Reading a minibinder's interface with a plant cyclic phosphodiesterase

The starting design is a 65-residue helical minibinder, and the modelling finds no convincing way to seat it on its target, a cyclic phosphodiesterase from flowering plants (Mesangiospermae). The target sequence may cover just one domain of that protein. Every structure and binding outcome here comes from computation, not experiment.

Target sequence: MADQEDVYSVWALPPPEVSDRIKALTATLRSEFGGPQFDPHITVVGAIRLTRESATRYLRTASESLSPYAARVAAVARGFFYQCVYLLIEPTPEVLEAGAHCSKHFGYEAPTPYMPHLSLLYGDLTEEEKEKARKRVEELDAGLVGLAFKVSSIGLFKTDTEDKSLKSWEKIEICDLK

Starting binder sequence: MKKLTKIEQREYMFAFSQVYEGLIEFKLSEEDKEEVLDLIKNIDKYTVEEIEEALEKFKKIIKNN

This is the structural model for those sequences.
């Protein structure tokens, strides 16, 4: 019970004004294309099995030694599976170092290279529907590509994903960066 | 035998990362996981045709589960 392990993810969070802007966009996409609701985030540590006590301790120590950093939207892209449309985040040294920093603190060795992105739409869409959605993002918010913002917090989320509705995703703790 | 541009390499690496997550989610074979990791790590050594063929293969595998 107290030693139970769950699956967690660590997310870099956009500031409130950017988050609200993206939520408005994703709400429109959901109304037109379907899919589950989820909050804007950039994953920095992917799914890792830990006890809650360890995960929260690692989140706190990681946040104490990481400073706020800049992120920039490089493009709107299509995915191949349930992540239908997403924002590519420019993989600057700062962004890559933040990911590596968090991974080290969590003892996480990513199986794949870190590819920072912010998902906009999940669903079971055809390639044509995904392209329509991608173009729709550019229509709804032409200023999104090139948008820069500061990441000032990271969060720990329980993300056991056997429920494809994403309703089981749970915010555990948010820490401000120093 | 066309090679991937650097931009295409990044996009396909991300696509195969999504494949990898799907293989884990559906608890699919270790052999498929190893193949996908090889594609990601060695993306610059593959042709466009090889990459597209691999994506179609794994799209079917994930979708059928």
């Amino acid at each position: 019970m107290a030693d139970q392990e769950d699956v967690y993810s660590v997310w870099a969070l956009p500031p409130p004004e950017v988050s609200d802007r993206i939520k408005a966009l994703t709400a429109t996409l959901r109304s037109e294309f379907g899919g589950p609701q989820f909050d804007p985030h950039i994953t920095v540590v992917g799914a890792i099995r830990l006890t809650r006590e360890s995960a929260t301790r690692y989140l706190r120590t990681a946040s104490e030694s990481l400073s706020p950093y800049a992120a920039r939207v490089a493009a709107v892209a299509r995915g191949f599976f349930y992540q239908c449309v997403y924002l590519l985040i420019e993989p600057t040294p700062e962004v890559l170092e933040a990911g590596a920093h968090c991974s080290k603190h969590f003892g996480y060795e990513a199986p794949t290279p870190y590819m920072p992105h912010l998902s906009l739409l999940y669903g079971d869409l055809t390639e044509e529907e995904k392209e329509k959605a991608r173009k729709r993002v550019e229509e709804l918010d032409a200023g999104l590509v090139g948008l820069a913002f500061k990441v000032s917090s990271i969060g720990l989320f329980k993300t056991d994903t056997e429920d494809k509705s994403l309703k089981s995703w749970e915010k555990i703790e948010i820490c401000d960066l120093k | 035998m066309k090679k991937l541009t650097k931009i295409e390499q990044r996009e396909y690496m991300f696509a195969f990362s999504q494949v990898y997550e799907g293989l884990i989610e559906f608890k699919l074979s270790e052999e498929d996981k190893e193949e996908v990791l090889d594609l990601i790590k060695n993306i610059d050594k593959y042709t466009v045709e090889e990459i597209e063929e691999a994506l179609e293969k794994f799209k079917k595998i994930i979708k059928n589960n």

Each mutant makes one change to the best design so far and is compared with it.

We begin with tyrosine in place of Phe26, in the binder's first helix. With no settled pose, the phenylalanine has no partners we can name. Which word fits this mutant's predicted binding, stronger or weaker?

Result: Neither; it is about equal. Tyr26 makes no consistent contact with the target, so the added hydroxyl seems to have little to do. Phe26 stays.

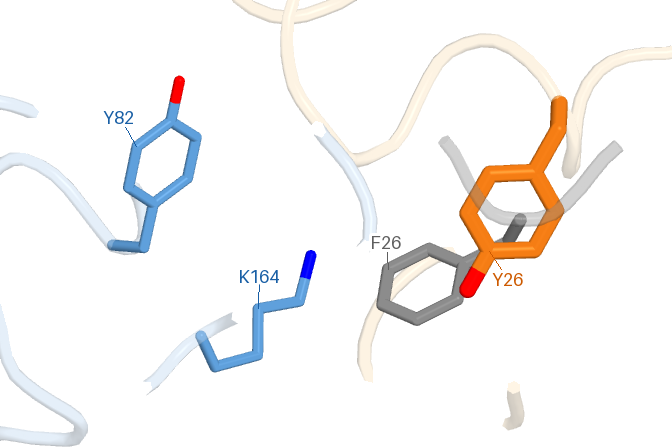
Tyrosine in place of Phe26 with the target's Tyr82 and Lys164, showing the old side chain in gray, the new one in orange and target residues in blue. Each close-up shows one of several predicted models, with close polar atoms joined by dashes; the text follows the consensus of the predictions, so the two can differ.

Next comes leucine in place of Phe14, also in the first helix and also without known partners. Does this reduce how well the binder is predicted to hold the target?

Result: No, the predicted hold becomes far firmer. The binder now has a defined pose, with Leu14 nestled against the target's Tyr86, Met115 and His117. Leucine is hydrophobic like phenylalanine but smaller and more flexible, so it probably fits where a rigid ring could not. This becomes the best design so far.

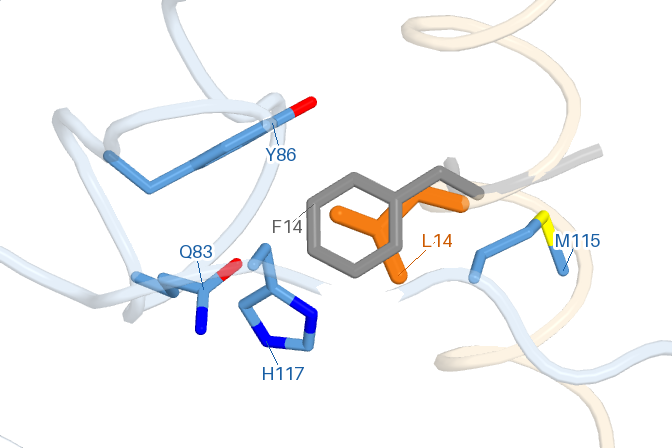
Leucine in place of Phe14, with the target's Gln83, Tyr86, Met115 and His117.

Now take tyrosine in place of Leu14, the residue lying against Tyr86, Met115 and His117. Is that likely to harm binding?

Result: Yes, it is predicted to be very harmful. Tyr14 keeps those neighbours, reaches the target's Gln83, and hydrogen-bonds to both Gln83 and His117. But the binder's Ile7 leaves the target's Ala75, and its Arg10 loses a hydrogen bond to the backbone of the target's Ile89. As with phenylalanine, the ring may be too bulky to let the helix lie flush. Leu14 stays.

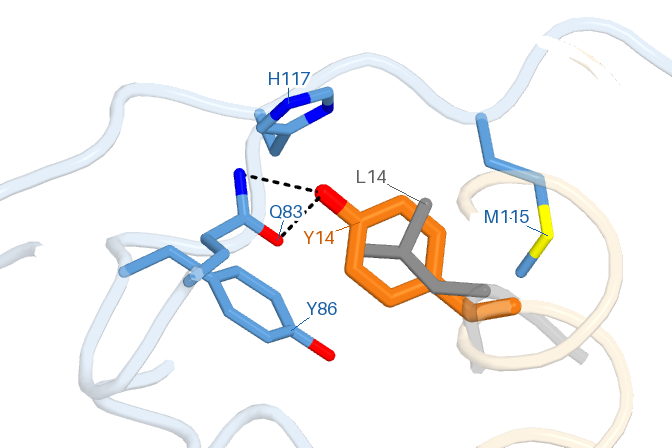
Tyrosine in place of Leu14, with the target's Gln83, Tyr86, Met115 and His117.

In the binder's third helix, Lys59 rests on the target's Phe80 and Phe81 and forms a salt bridge with its Glu127. With glycine in place of Lys59, is predicted binding stronger or weaker?

Result: Much weaker, and the binder no longer has a reliable pose. Lysine offers a greasy stem to the rings and a positive tip to the glutamate. Glycine supplies neither and also tends to destabilize helices, so any of these losses could be responsible. Lys59 stays.

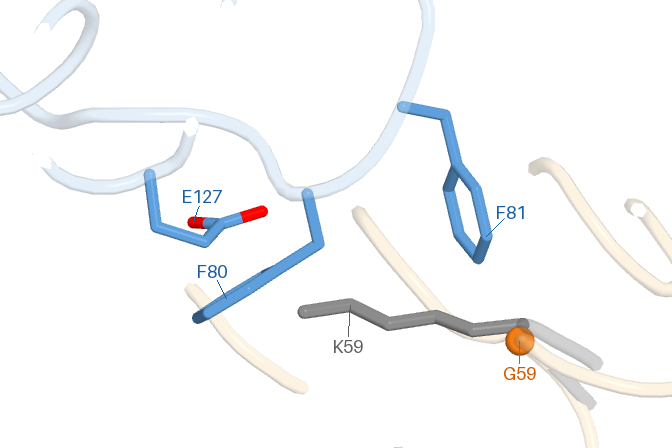
Glycine in place of Lys59, with the mutant laid onto the earlier design's pose beside the target's Phe80, Phe81 and Glu127.

Leu37, in the binder's second helix, only grazes the target's Pro111 and Thr112. Does isoleucine in place of Leu37 loosen the modelled hold?

Result: Yes, the modelled hold is reduced. Ile37 brushes the same residues, so the contacts do not explain the drop. Isoleucine branches close to the backbone and may sit less comfortably within the binder's own fold. Leu37 stays.

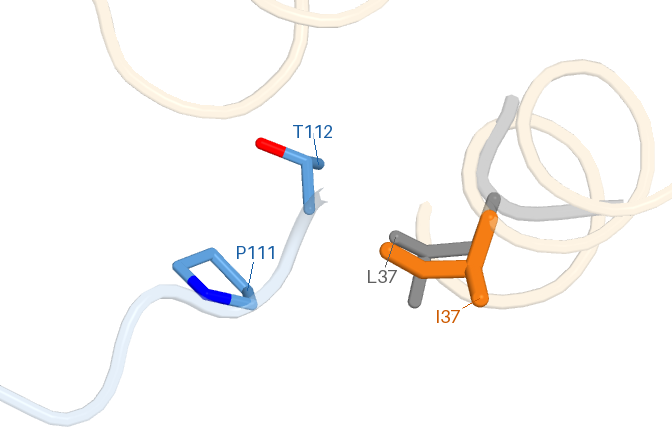
Isoleucine in place of Leu37, with the target's Pro111 and Thr112.

Back in the first helix, the binder's Tyr12 leans on the target's Phe80. Is leucine in place of Tyr12 likely to be harmful?

Result: Yes, the predicted harm is large, and the pose becomes uncertain. Leucine is hydrophobic too, but a broad, flat ring is probably the better partner for this phenylalanine on a target loop. Tyr12 stays.

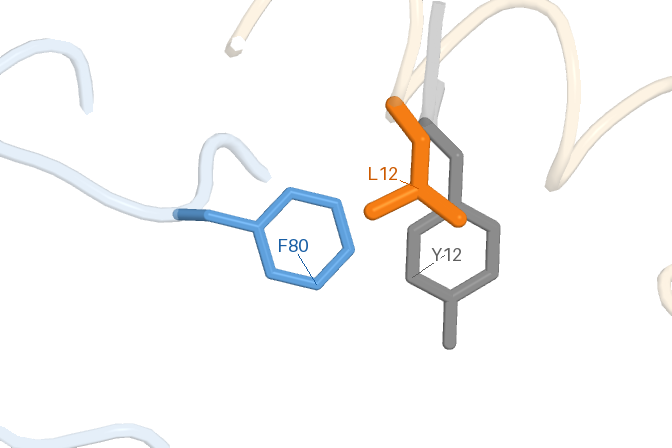
Leucine in place of Tyr12, with the target's Phe80.

Further along that helix, Tyr20 lies against the target's Pro111 and Thr112. With glutamine in place of Tyr20, should we expect stronger or weaker binding?

Result: Far weaker in the prediction, with no dependable placement on the target. Aromatic rings pack well against proline, and a flexible, polar glutamine likely cannot supply the same surface. Tyr20 stays.

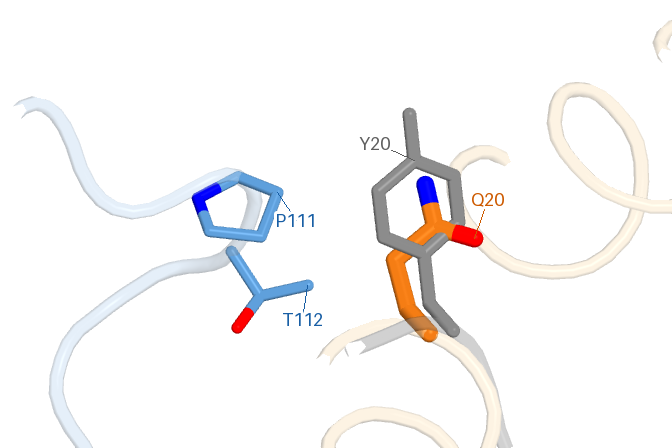
Glutamine in place of Tyr20, with the target's Pro111 and Thr112.

Glu56, in the binder's third helix, has no lasting contact with the target. Does lysine in place of Glu56 weaken the predicted grip?

Result: No, the predicted grip becomes firmer. Lys56 has no lasting contact either, so direct interactions cannot account for the gain. Reversing the charge might ease repulsion among the binder's many glutamates, or suit the target's acidic groups from a distance. Lys56 joins Leu14 in the best design so far.

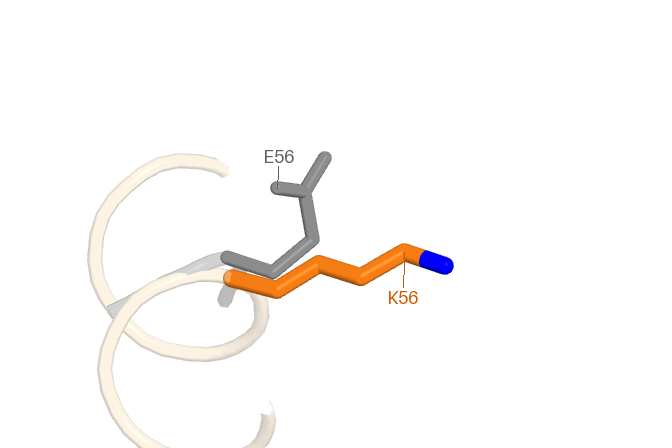
Lysine in place of Glu56, with no target residue near enough to be drawn.

Glu21, in the binder's first helix, likewise makes no regular contact with the target. Is serine in place of Glu21 likely to hurt binding?

Result: Yes, it is predicted to hurt a great deal. Ser21 finds no regular partner, while the binder's Glu11 loses its hydrogen bond to the backbone of the target's Arg78. That distant difference is a thin explanation. Serine favors helices less than glutamate does, so it may unsettle the helix that carries most of the interface. Glu21 stays.

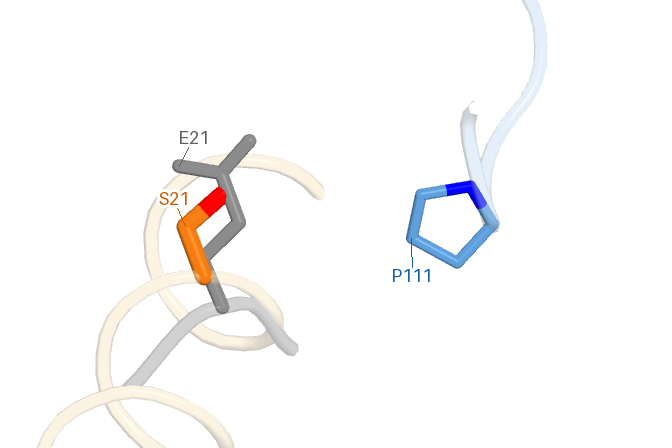
Serine in place of Glu21, with the target's Pro111.

The binder's Val19, in the same helix, presses on the target's Phe81. With alanine in place of Val19, is computed binding stronger or weaker?

Result: Much weaker. Ala19 still meets Phe81, and the binder's Ile62 now touches it too, but the binder's Gln18 slips off the ring. Glu11 and Lys59 also lose their hydrogen bonds to the target backbone at Arg78 and Phe80, respectively. Valine's extra bulk probably keeps this loop and the binder in register. Val19 stays.

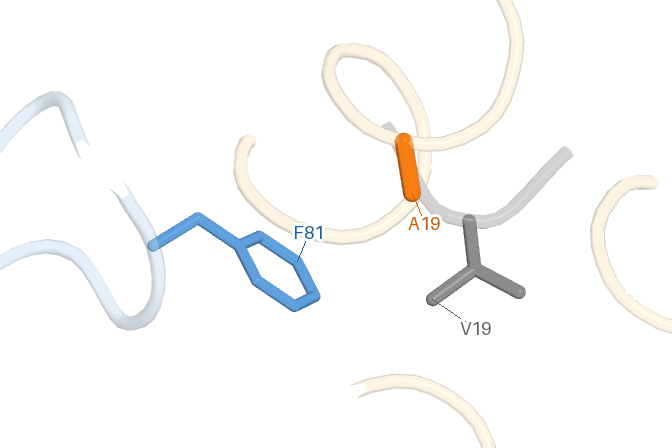
Alanine in place of Val19, with the target's Phe81.

Next door, the binder's Gln18 sits against Phe81 and hydrogen-bonds to the target's Gln83. Does glutamate in place of Gln18 reduce the predicted hold?

Result: Yes, the predicted hold falls sharply. Glu18 remains on Phe81 and bonds to the backbone of the target's Tyr82 and Gln83. Ile62 again reaches Phe81, while Glu11 and Lys59 again lose their bonds to the target backbone. Glutamate has nearly the same shape as glutamine, but it cannot donate a hydrogen bond, and its charge may be costly to shield from water. Gln18 stays.

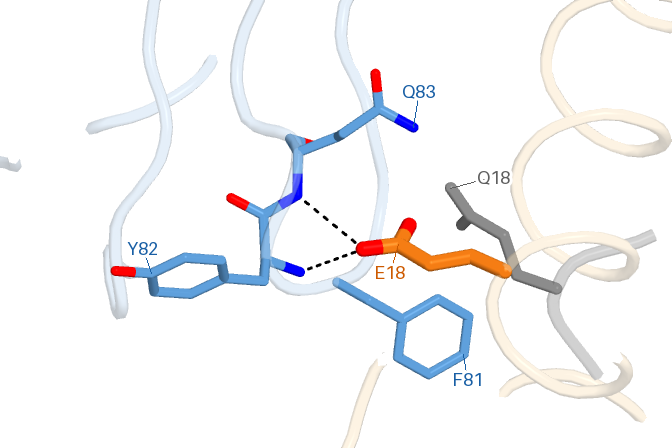
Glutamate in place of Gln18, with the target's Phe81, Tyr82 and Gln83.

We return to the binder's Leu14 and its neighbours on the target, Tyr86, Met115 and His117. Is valine in place of Leu14 likely to be harmful?

Result: Yes, very harmful by prediction. Val14 touches Tyr86 and Met115 but falls short of His117, and Glu11 loses its bond to the Arg78 backbone. Taken with phenylalanine and tyrosine, this suggests a site that is particular about size, with rings too large and valine too short. Leu14 stays.

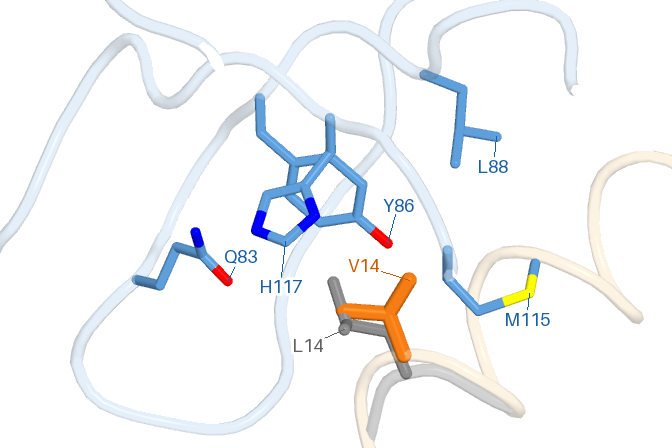
Valine in place of Leu14, with the target's Gln83, Tyr86, Leu88, Met115 and His117.

Near the start of the first helix, Ile7 covers Ala75 on a target strand. With valine in place of Ile7, is predicted binding stronger or weaker?

Result: Far weaker. Val7 only skims the target's Ala75 and Leu88. The binder's Arg10 gains contact with Met115, but Glu11 and Lys59 lose their backbone bonds, and the binder's Ser17 loses its hydrogen bond to the target's Thr112. Opposite a residue as small as alanine, isoleucine's extra carbon probably provides the reach that steadies this end of the helix. Ile7 stays.

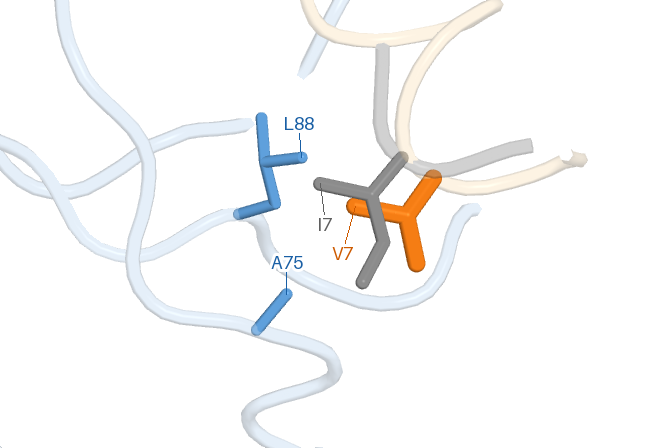
Valine in place of Ile7, with the target's Ala75 and Leu88.

One turn along, the binder's Glu11 rests on the target's Ala77 and hydrogen-bonds to the backbone of Arg78. Does isoleucine in place of Glu11 lessen the modelled hold?

Result: No, the modelled hold becomes firmer. Ile11 stays on Ala77, and the binder's Met13 gains contact with the target's Pro113, although the bond to Arg78 is gone, as is the one from Lys59 to the Phe80 backbone. A hydrophobic side chain probably suits the alanine better than a charged one. It also suggests that losing these bonds was not in itself what hurt earlier mutants. Ile11 is carried into the best design so far.

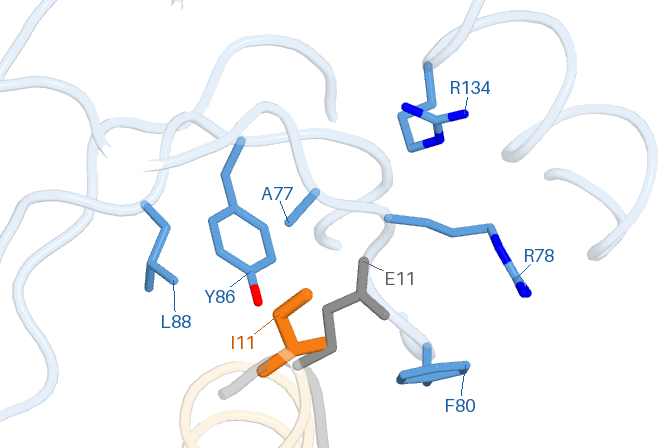
Isoleucine in place of Glu11, with the target's Ala77, Arg78, Phe80, Tyr86, Leu88 and Arg134.

Beside it, the binder's Arg10 stretches over the target's Leu88, Pro91 and Met115 and forms a salt bridge with Glu90. Is tyrosine in place of Arg10 likely to damage binding?

Result: Yes, the predicted damage is large. Tyr10 covers the same hydrophobic residues but cannot form the salt bridge. The binder's Tyr12 also comes away from Phe80, and Met13 from Pro113. Arginine likely fits because it combines a long, flexible stem with a positive tip. Arg10 stays.

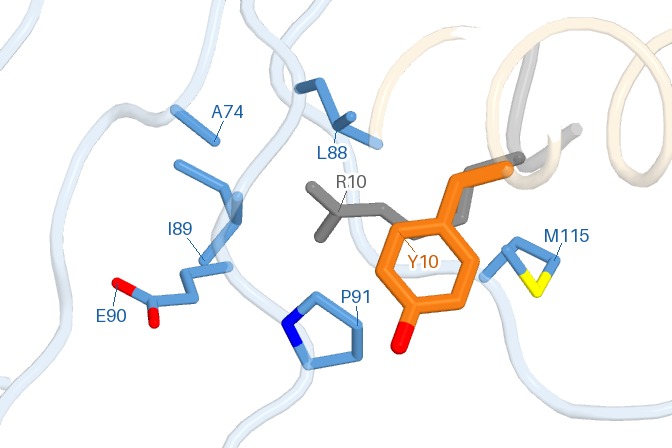
Tyrosine in place of Arg10, with the target's Ala74, Leu88, Ile89, Glu90, Pro91 and Met115.

The binder's Met13, also in the first helix, spans the target's Pro113 and Met115. With alanine in place of Met13, is predicted binding stronger or weaker?

Result: Much weaker. Ala13 reaches only Met115. Lys59 picks up contact with Phe80, but Ser17 loses its bond to Thr112 and Gln18 leaves Phe81. Methionine's length probably fills a space along this loop that alanine leaves open. Met13 stays.

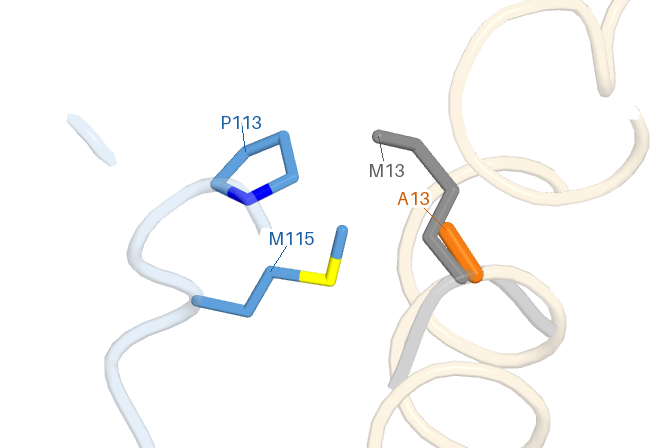
Alanine in place of Met13, with the target's Pro113 and Met115.

The best design overall has isoleucine in place of Glu11, leucine in place of Phe14 and lysine in place of Glu56. It is predicted to bind far better than the starting design, and its interface is modelled with confidence.

Final binder sequence: MKKLTKIEQRIYMLAFSQVYEGLIEFKLSEEDKEEVLDLIKNIDKYTVEEIEEALKKFKKIIKNN

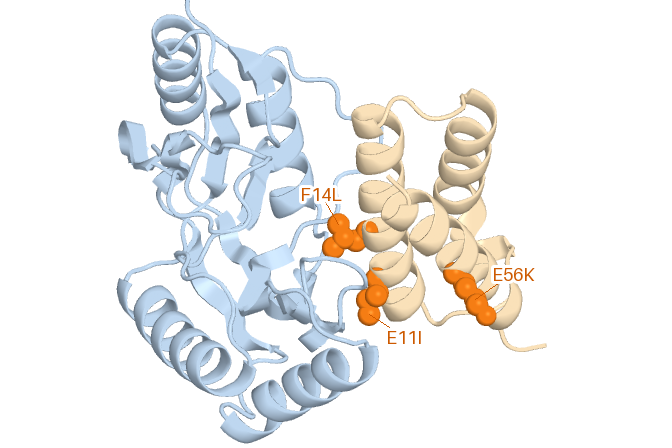
The whole final complex, with the target in pale blue, the binder in pale orange and the side chains that differ from the start as orange spheres.

So what does this target want? The predictions favor a helix that lays closely fitted hydrophobic side chains across its strands and neighbouring loops. Binder position 14 prefers leucine against Tyr86, Met115 and His117. Isoleucines at 7 and 11 suit the small Ala75 and Ala77, and a long methionine at 13 spans Pro113 and Met115.

The target's Phe80 and Phe81 form another anchor, favoring an aromatic ring at binder position 12, a neutral glutamine at 18 and valine over alanine at 19. On the loop bearing Pro111 and Thr112, the favored partner is a ring at 20. Long, positive side chains at 10 and 59 can pack on hydrophobic surface while pairing with the target's Glu90 and Glu127. The binder's Ala15, Ser17, Ile40 and Leu55 also make contact, and its Glu25 sits near the like-charged Glu162 of the target, but none of these was varied.

The predictions argue against rings or valine at 14, a negative charge at 18, and trimming the side chains that anchor the interface. Extra hydrogen bonds do not appear to make up for a poorer fit. Positions with little or no target contact deserve care too, since the predictions favor glutamate over serine at 21, leucine over isoleucine at 37 and lysine over glutamate at 56.